Engineer: How does an antibody grip a patch that mixes exposed hydrophobic side chains with polar groups that pay to leave water? The target is a DUF4242 domain-containing protein from Gammaproteobacteria incertae sedis.

Target sequence: MYVAIRHEISDSNAFWEKASSFVIPPDIKLLYSFPNQDGAKGNCLWEAESVAAVKKFVEGNLGQFSINEYYEVNPNNSIGIQ

Starting Fv, numbered sequentially along each chain: VH: QVQLVQSGAEVKKPGASVKVSCKASGYLSKYSSIHWVRQAPGQGLEYMGWIFLYTGSTNYAQKFQGRVTMTRDTSISTVYMEVRRLRSDDTAVYYCATLNQYDFVWGQGTLVTVSS VL: DIVMTQSPSSLSASVGDRVTITCRASQNIDDELHWYQHEPGKAPKLLIYAASHLEGGVTSRFSGSGSGTDFTLTISTLQPEDFATYYCLQVYELPWTFGGGTKVDIK

Analyst: All structures and binding outcomes here come from a predictive model, not from measurement. The target presents a helical face, including Trp16, Glu17 and Ser20, followed by a loop carrying Val23, Ile24 and Pro26.

Engineer: Light-chain Val91 and Trp96 both rest against target Val23. What does V91Y/W96F do?

Analyst: It is predicted to stabilize the complex and becomes the incumbent. Tyr91 covers Val23, while Phe96 only grazes it and Ser21. Redistributing aromatic bulk may suit this hydrophobic spot, though neither mutation is isolated.

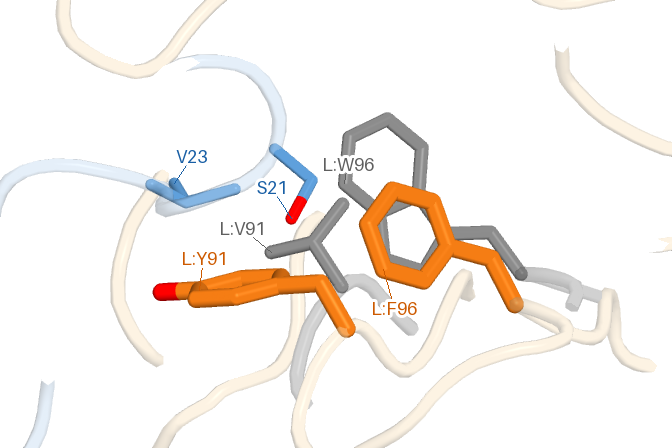
Light-chain V91Y/W96F beside target Ser21 and Val23, with old side chains gray, new ones orange and target residues blue. Throughout, dashed lines are the polar contacts of just the one model drawn; the text counts only contacts that most of the models share.

Engineer: Heavy-chain Tyr31 lies against target Trp16 and Pro35. What about Y31V?

Analyst: The prediction is a sharply destabilized complex. Valine keeps Trp16 but loses Pro35, probably being too short to span both. Contacts gained elsewhere do not compensate.

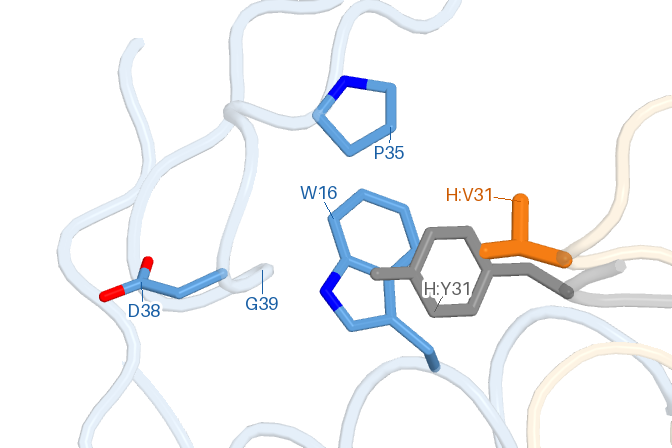
Heavy-chain Y31V near target Trp16 and Pro35.

Engineer: Heavy-chain Ser33 hydrogen-bonds to the target's Ser20 backbone. And S33G?

Analyst: Predicted stability is essentially unchanged, so the incumbent stays. Glycine hardly reaches Ser20, suggesting the bond is dispensable or offset by a new contact between light-chain Leu94 and target Ser21.

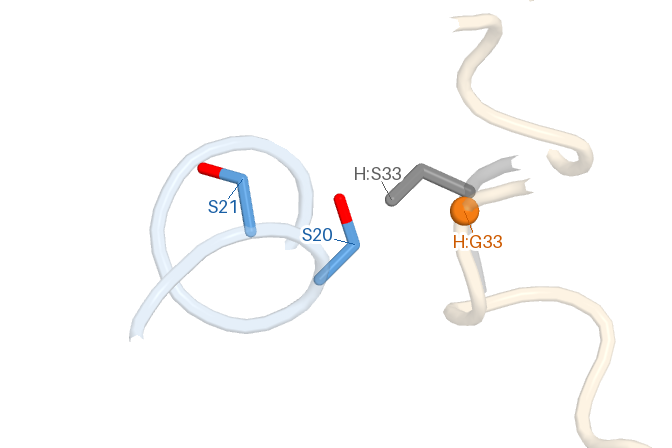
Heavy-chain S33G near target Ser20 and Ser21.

Engineer: Next is heavy-chain L99W, where leucine sits against target Ser21 and Val23.

Analyst: That is predicted to destabilize the complex severely. Tryptophan keeps both contacts and bonds to the Phe22 backbone, but heavy-chain Gln101 loses its bond to target Leu30. The larger ring may displace its own loop.

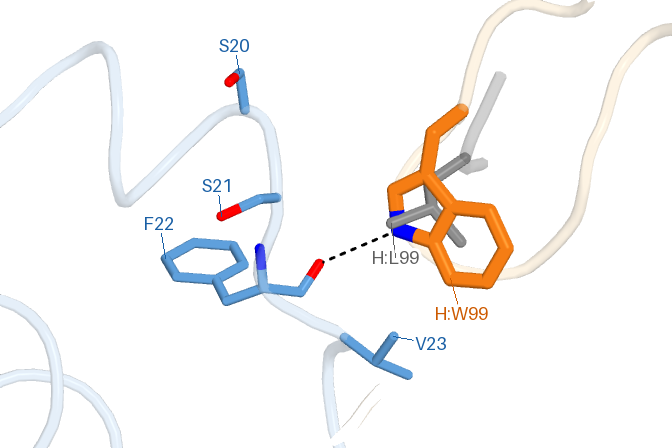
Heavy-chain L99W beside target Ser21, Phe22 and Val23.

Engineer: Heavy-chain Y31S/Y102R replaces the ring on target Trp16 and Pro35, plus one brushing Val23 and Ile24. How does it fare?

Analyst: The model predicts strong destabilization. Ser31 scarcely touches Trp16 and Ser20, and Arg102 remains peripheral. Given the valine result, losing Tyr31 is the likelier cause.

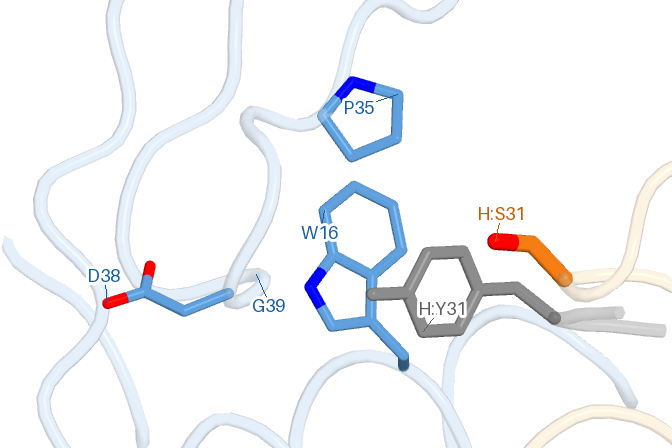
Heavy-chain Y31S near target Trp16 and Pro35.

Engineer: Consider heavy-chain F52L/Y54F with light-chain Y49R. Phe52 covers target Trp16, Glu17 and Ser20, Tyr54 skims Asn13, and Tyr49 meets Pro26.

Analyst: Together they are predicted to destabilize the complex greatly. Phe54 settles against Asn13 and Arg49 retains Pro26, but Leu52 holds only Glu17. Reduced coverage of the helix is a plausible, unisolated cause.

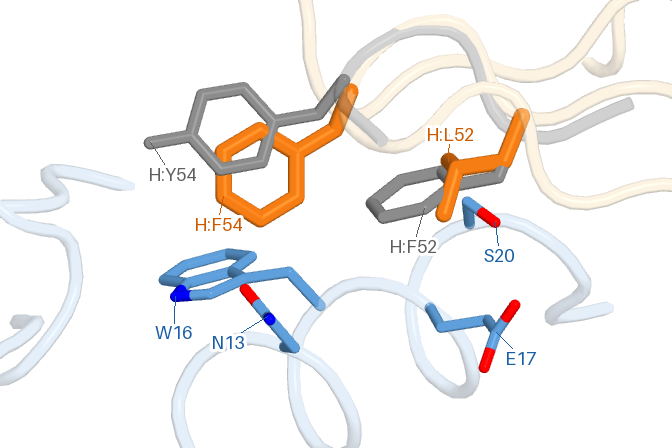
Heavy-chain F52L/Y54F beside target Asn13, Trp16, Glu17 and Ser20.

Engineer: Heavy-chain Ser32 has only a glancing contact with target Ser20. What happens with S32Y?

Analyst: It is predicted to destabilize the complex. Tyrosine engages Ser20 no better, and heavy-chain Leu99 loses target Ser21, so the bulk may disturb neighboring packing.

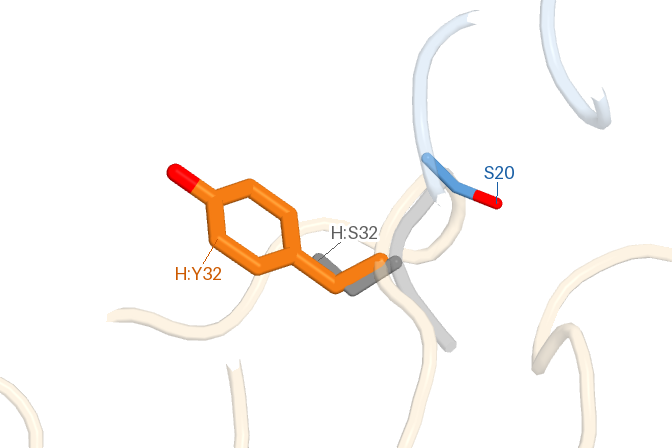
Heavy-chain S32Y near target Ser20.

Engineer: Take heavy-chain Q101Y with light-chain H34V/L94T. Gln101 bonds backbone to backbone with target Ile24 and also to the Leu30 backbone. His34 brushes target Val23, and Leu94 brushes Ser21.

Analyst: Major destabilization is predicted, and the model finds no reliable binding arrangement. Losing the glutamine amide could matter, but there are no trustworthy contacts to interpret.

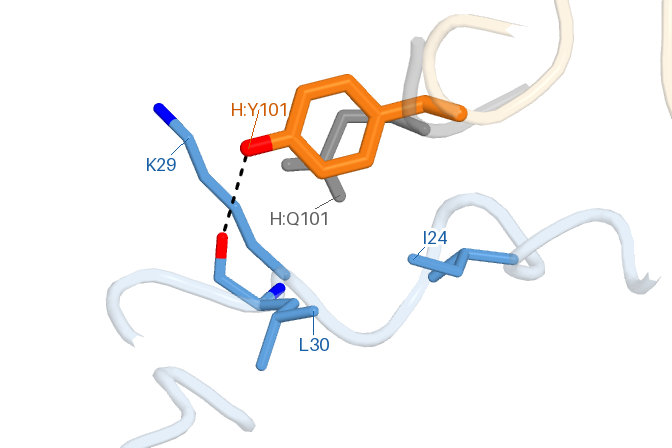
Heavy-chain Q101Y near target Ile24, Lys29 and Leu30.

Engineer: And heavy-chain F52Q/Q101W, replacing both the ring on the target helix and the glutamine bonded to Ile24 and Leu30?

Analyst: This candidate is also predicted to destabilize the complex heavily, and its placement is uncertain. Either substitution could be responsible.

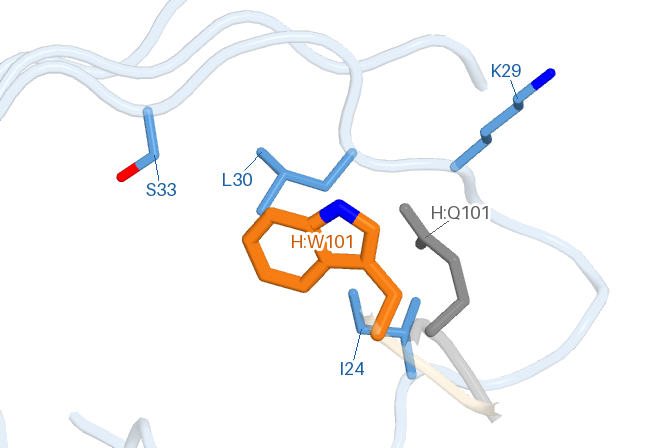
Heavy-chain Q101W near target Ile24, Lys29 and Leu30.

Engineer: Light-chain Tyr49, a framework residue, leans on target Pro26. What does Y49N do?

Analyst: It is predicted to stabilize the complex, giving a new incumbent. Asparagine still meets Pro26, and heavy-chain Gln101 gains packing against target Ile24. A smaller residue may let the target loop settle, although that Ile24 contact also appears in poorer candidates.

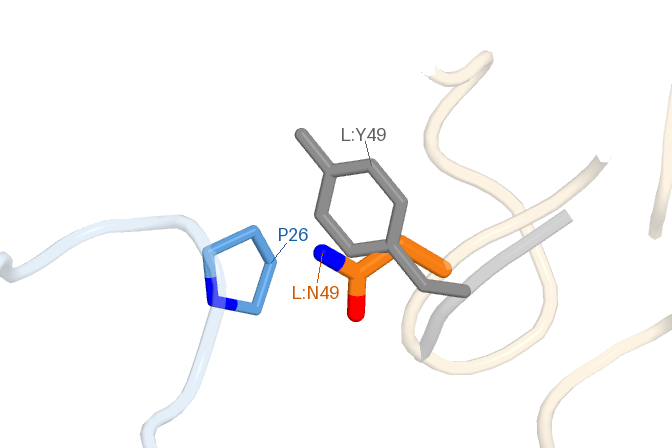
Light-chain Y49N beside target Pro26.

Engineer: Heavy-chain Asn100 has no persistent contact with the target. What about N100E?

Analyst: The complex is predicted to be about as stable as before, and the incumbent stands. Glutamate finds no lasting partner either, which probably explains the indifference.

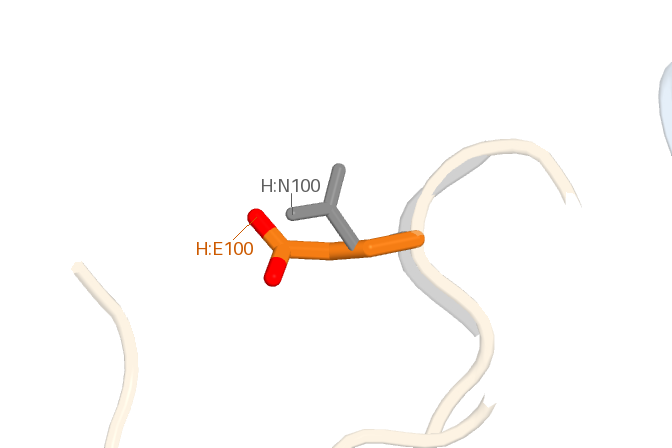
Heavy-chain N100E, with no target residue close enough to draw.

Engineer: What about heavy-chain Y31R, again at the tyrosine touching target Trp16 and Pro35?

Analyst: Predicted stability drops steeply. Arginine reaches both residues, so reach alone seems insufficient. With valine and serine, this suggests a preference for an aromatic ring, whose flat face suits tryptophan and proline.

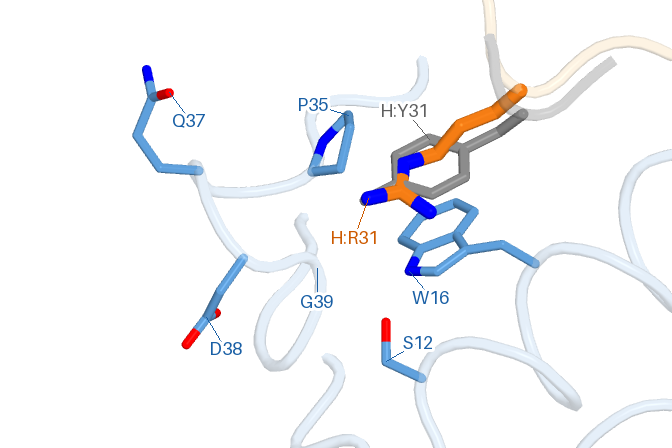
Heavy-chain Y31R near target Trp16, Pro35 and Asp38.

Engineer: Now heavy-chain S57H/Y102R with light-chain L94I. Ser57 hydrogen-bonds to target Glu17, Tyr102 skims Val23 and Ile24, and Leu94 grazes Ser21.

Analyst: The combination is predicted to stabilize the complex and takes over as incumbent. His57 both bonds to and packs against Glu17, while Ile94 stays marginal. Arg102 now bonds to the backbone of target Ile24, Pro25 and Ile28, which it did not do alongside Y31S. Its guanidinium can donate to several carbonyls at once, a plausible benefit, though the three mutations share the credit.

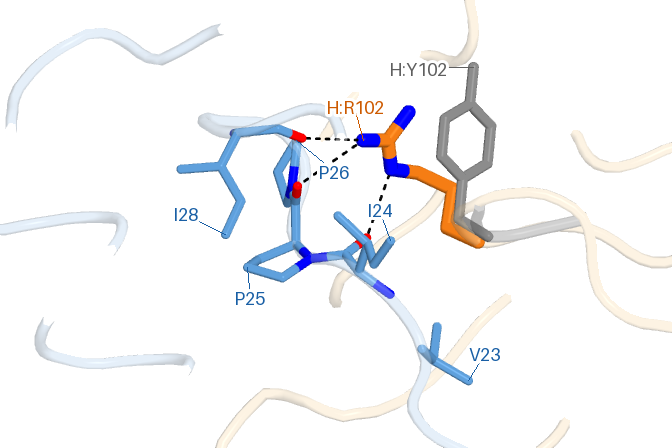
Heavy-chain Y102R beside target Ile24, Pro25 and Ile28.

Engineer: Heavy-chain S33D/T55F/R102H changes that backbone-bonding arginine, the serine bonded to target Ser20 and the threonine against Asn13. What follows?

Analyst: A large predicted destabilization. Asp33 keeps Ser20 and adds a bond to the Ser21 backbone, and Phe55 keeps Asn13, but His102 merely brushes Val23 and Ile24. The lost arginine bonds are one suspect, and burying aspartate's charge is another.

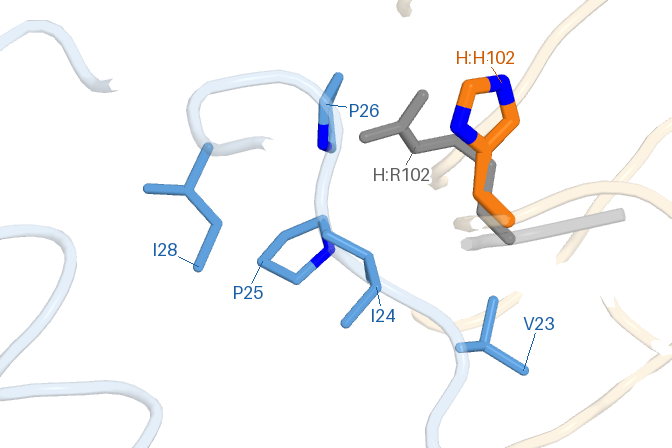
Heavy-chain R102H near target Val23, Ile24, Pro25 and Ile28.

Engineer: Next, heavy-chain S33N/T55V/Q101D. The old residues engage target Ser20, Asn13, and Ile24 plus Leu30, respectively.

Analyst: These are predicted to destabilize the complex markedly. Asn33 adds contact with Ser20, while Val55 loosens from Asn13. Asp101 retains Ile24 but loses Leu30, perhaps because a shorter carboxylate cannot replace an amide donor.

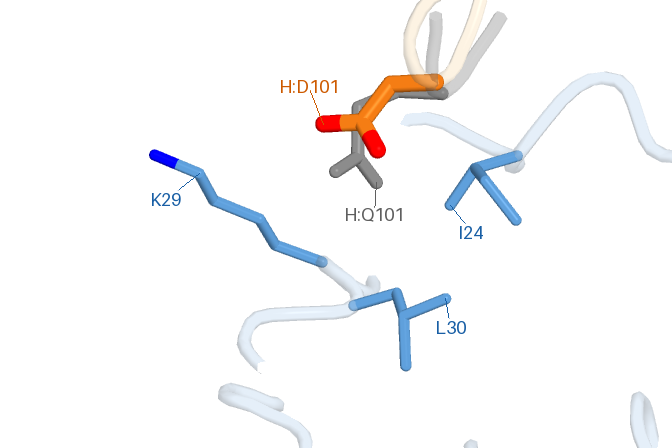
Heavy-chain Q101D near target Ile24, Lys29 and Leu30.

Engineer: What of heavy-chain S33G/R102K with light-chain Y91N? Ser33 bonds to target Ser20, Arg102 to the target backbone, and Tyr91 covers Val23.

Analyst: The complex is predicted to be strongly destabilized. Gly33 barely meets Ser20, Asn91 still touches Val23, and Lys102 makes none of arginine's bonds despite its charge. Since S33G alone was neutral earlier, the other two mutations are likelier causes.

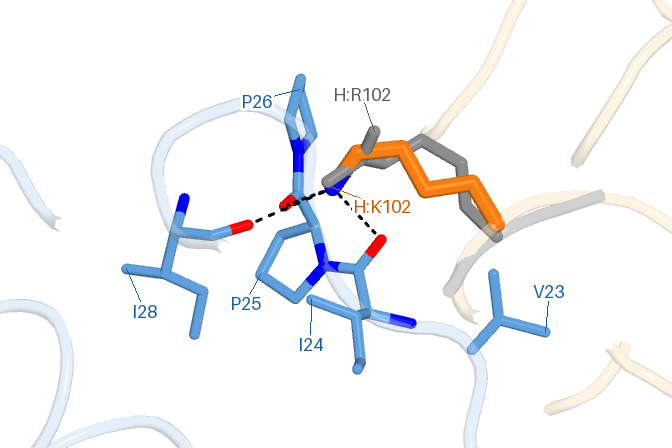
Heavy-chain R102K near target Ile24, Pro25, Pro26 and Ile28.

Engineer: Which design is best overall?

Analyst: The one carrying heavy-chain S57H/Y102R and light-chain Y49N/V91Y/L94I/W96F. It is predicted to form a far more stable complex than the starting Fv, with a confidently modelled interface.

Final sequence: VH: QVQLVQSGAEVKKPGASVKVSCKASGYLSKYSSIHWVRQAPGQGLEYMGWIFLYTGHTNYAQKFQGRVTMTRDTSISTVYMEVRRLRSDDTAVYYCATLNQRDFVWGQGTLVTVSS VL: DIVMTQSPSSLSASVGDRVTITCRASQNIDDELHWYQHEPGKAPKLLINAASHLEGGVTSRFSGSGSGTDFTLTISTLQPEDFATYYCLQYYEIPFTFGGGTKVDIK

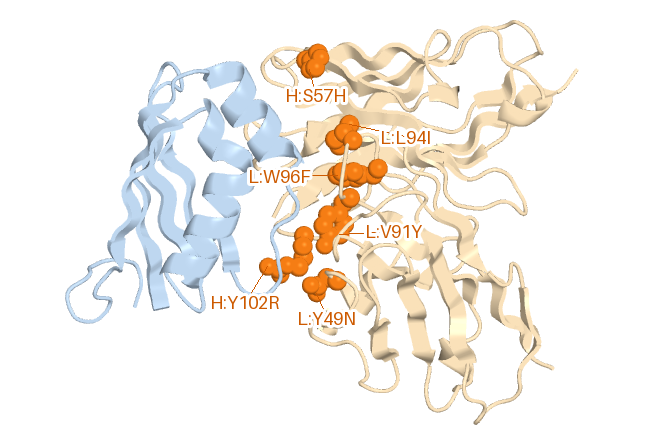
The final complex, with the target pale blue, the binder pale orange and side chains that differ from the start as orange spheres.

Engineer: So what does this target want from a binder?

Analyst: The predictions favor an aromatic ring at heavy-chain 31 against target Trp16 and Pro35, leucine over tryptophan at heavy-chain 99, and asparagine over tyrosine at light-chain 49. Single mutations support those choices.

Combined mutations, which are less decisive, point to heavy-chain Phe52 and His57 on the target helix and light-chain Tyr91 over target Val23. They also favor hydrogen-bond donors aimed at the target backbone: heavy-chain Gln101 for Leu30, and Arg102 for Ile24, Pro25 and Ile28.

Heavy-chain 33 tolerates glycine and 100 tolerates glutamate, without predicted gain. The predictions argue against extra bulk at heavy-chain 32 or 99, against giving up Tyr31, and against assuming that a matching charge preserves hydrogen-bond geometry.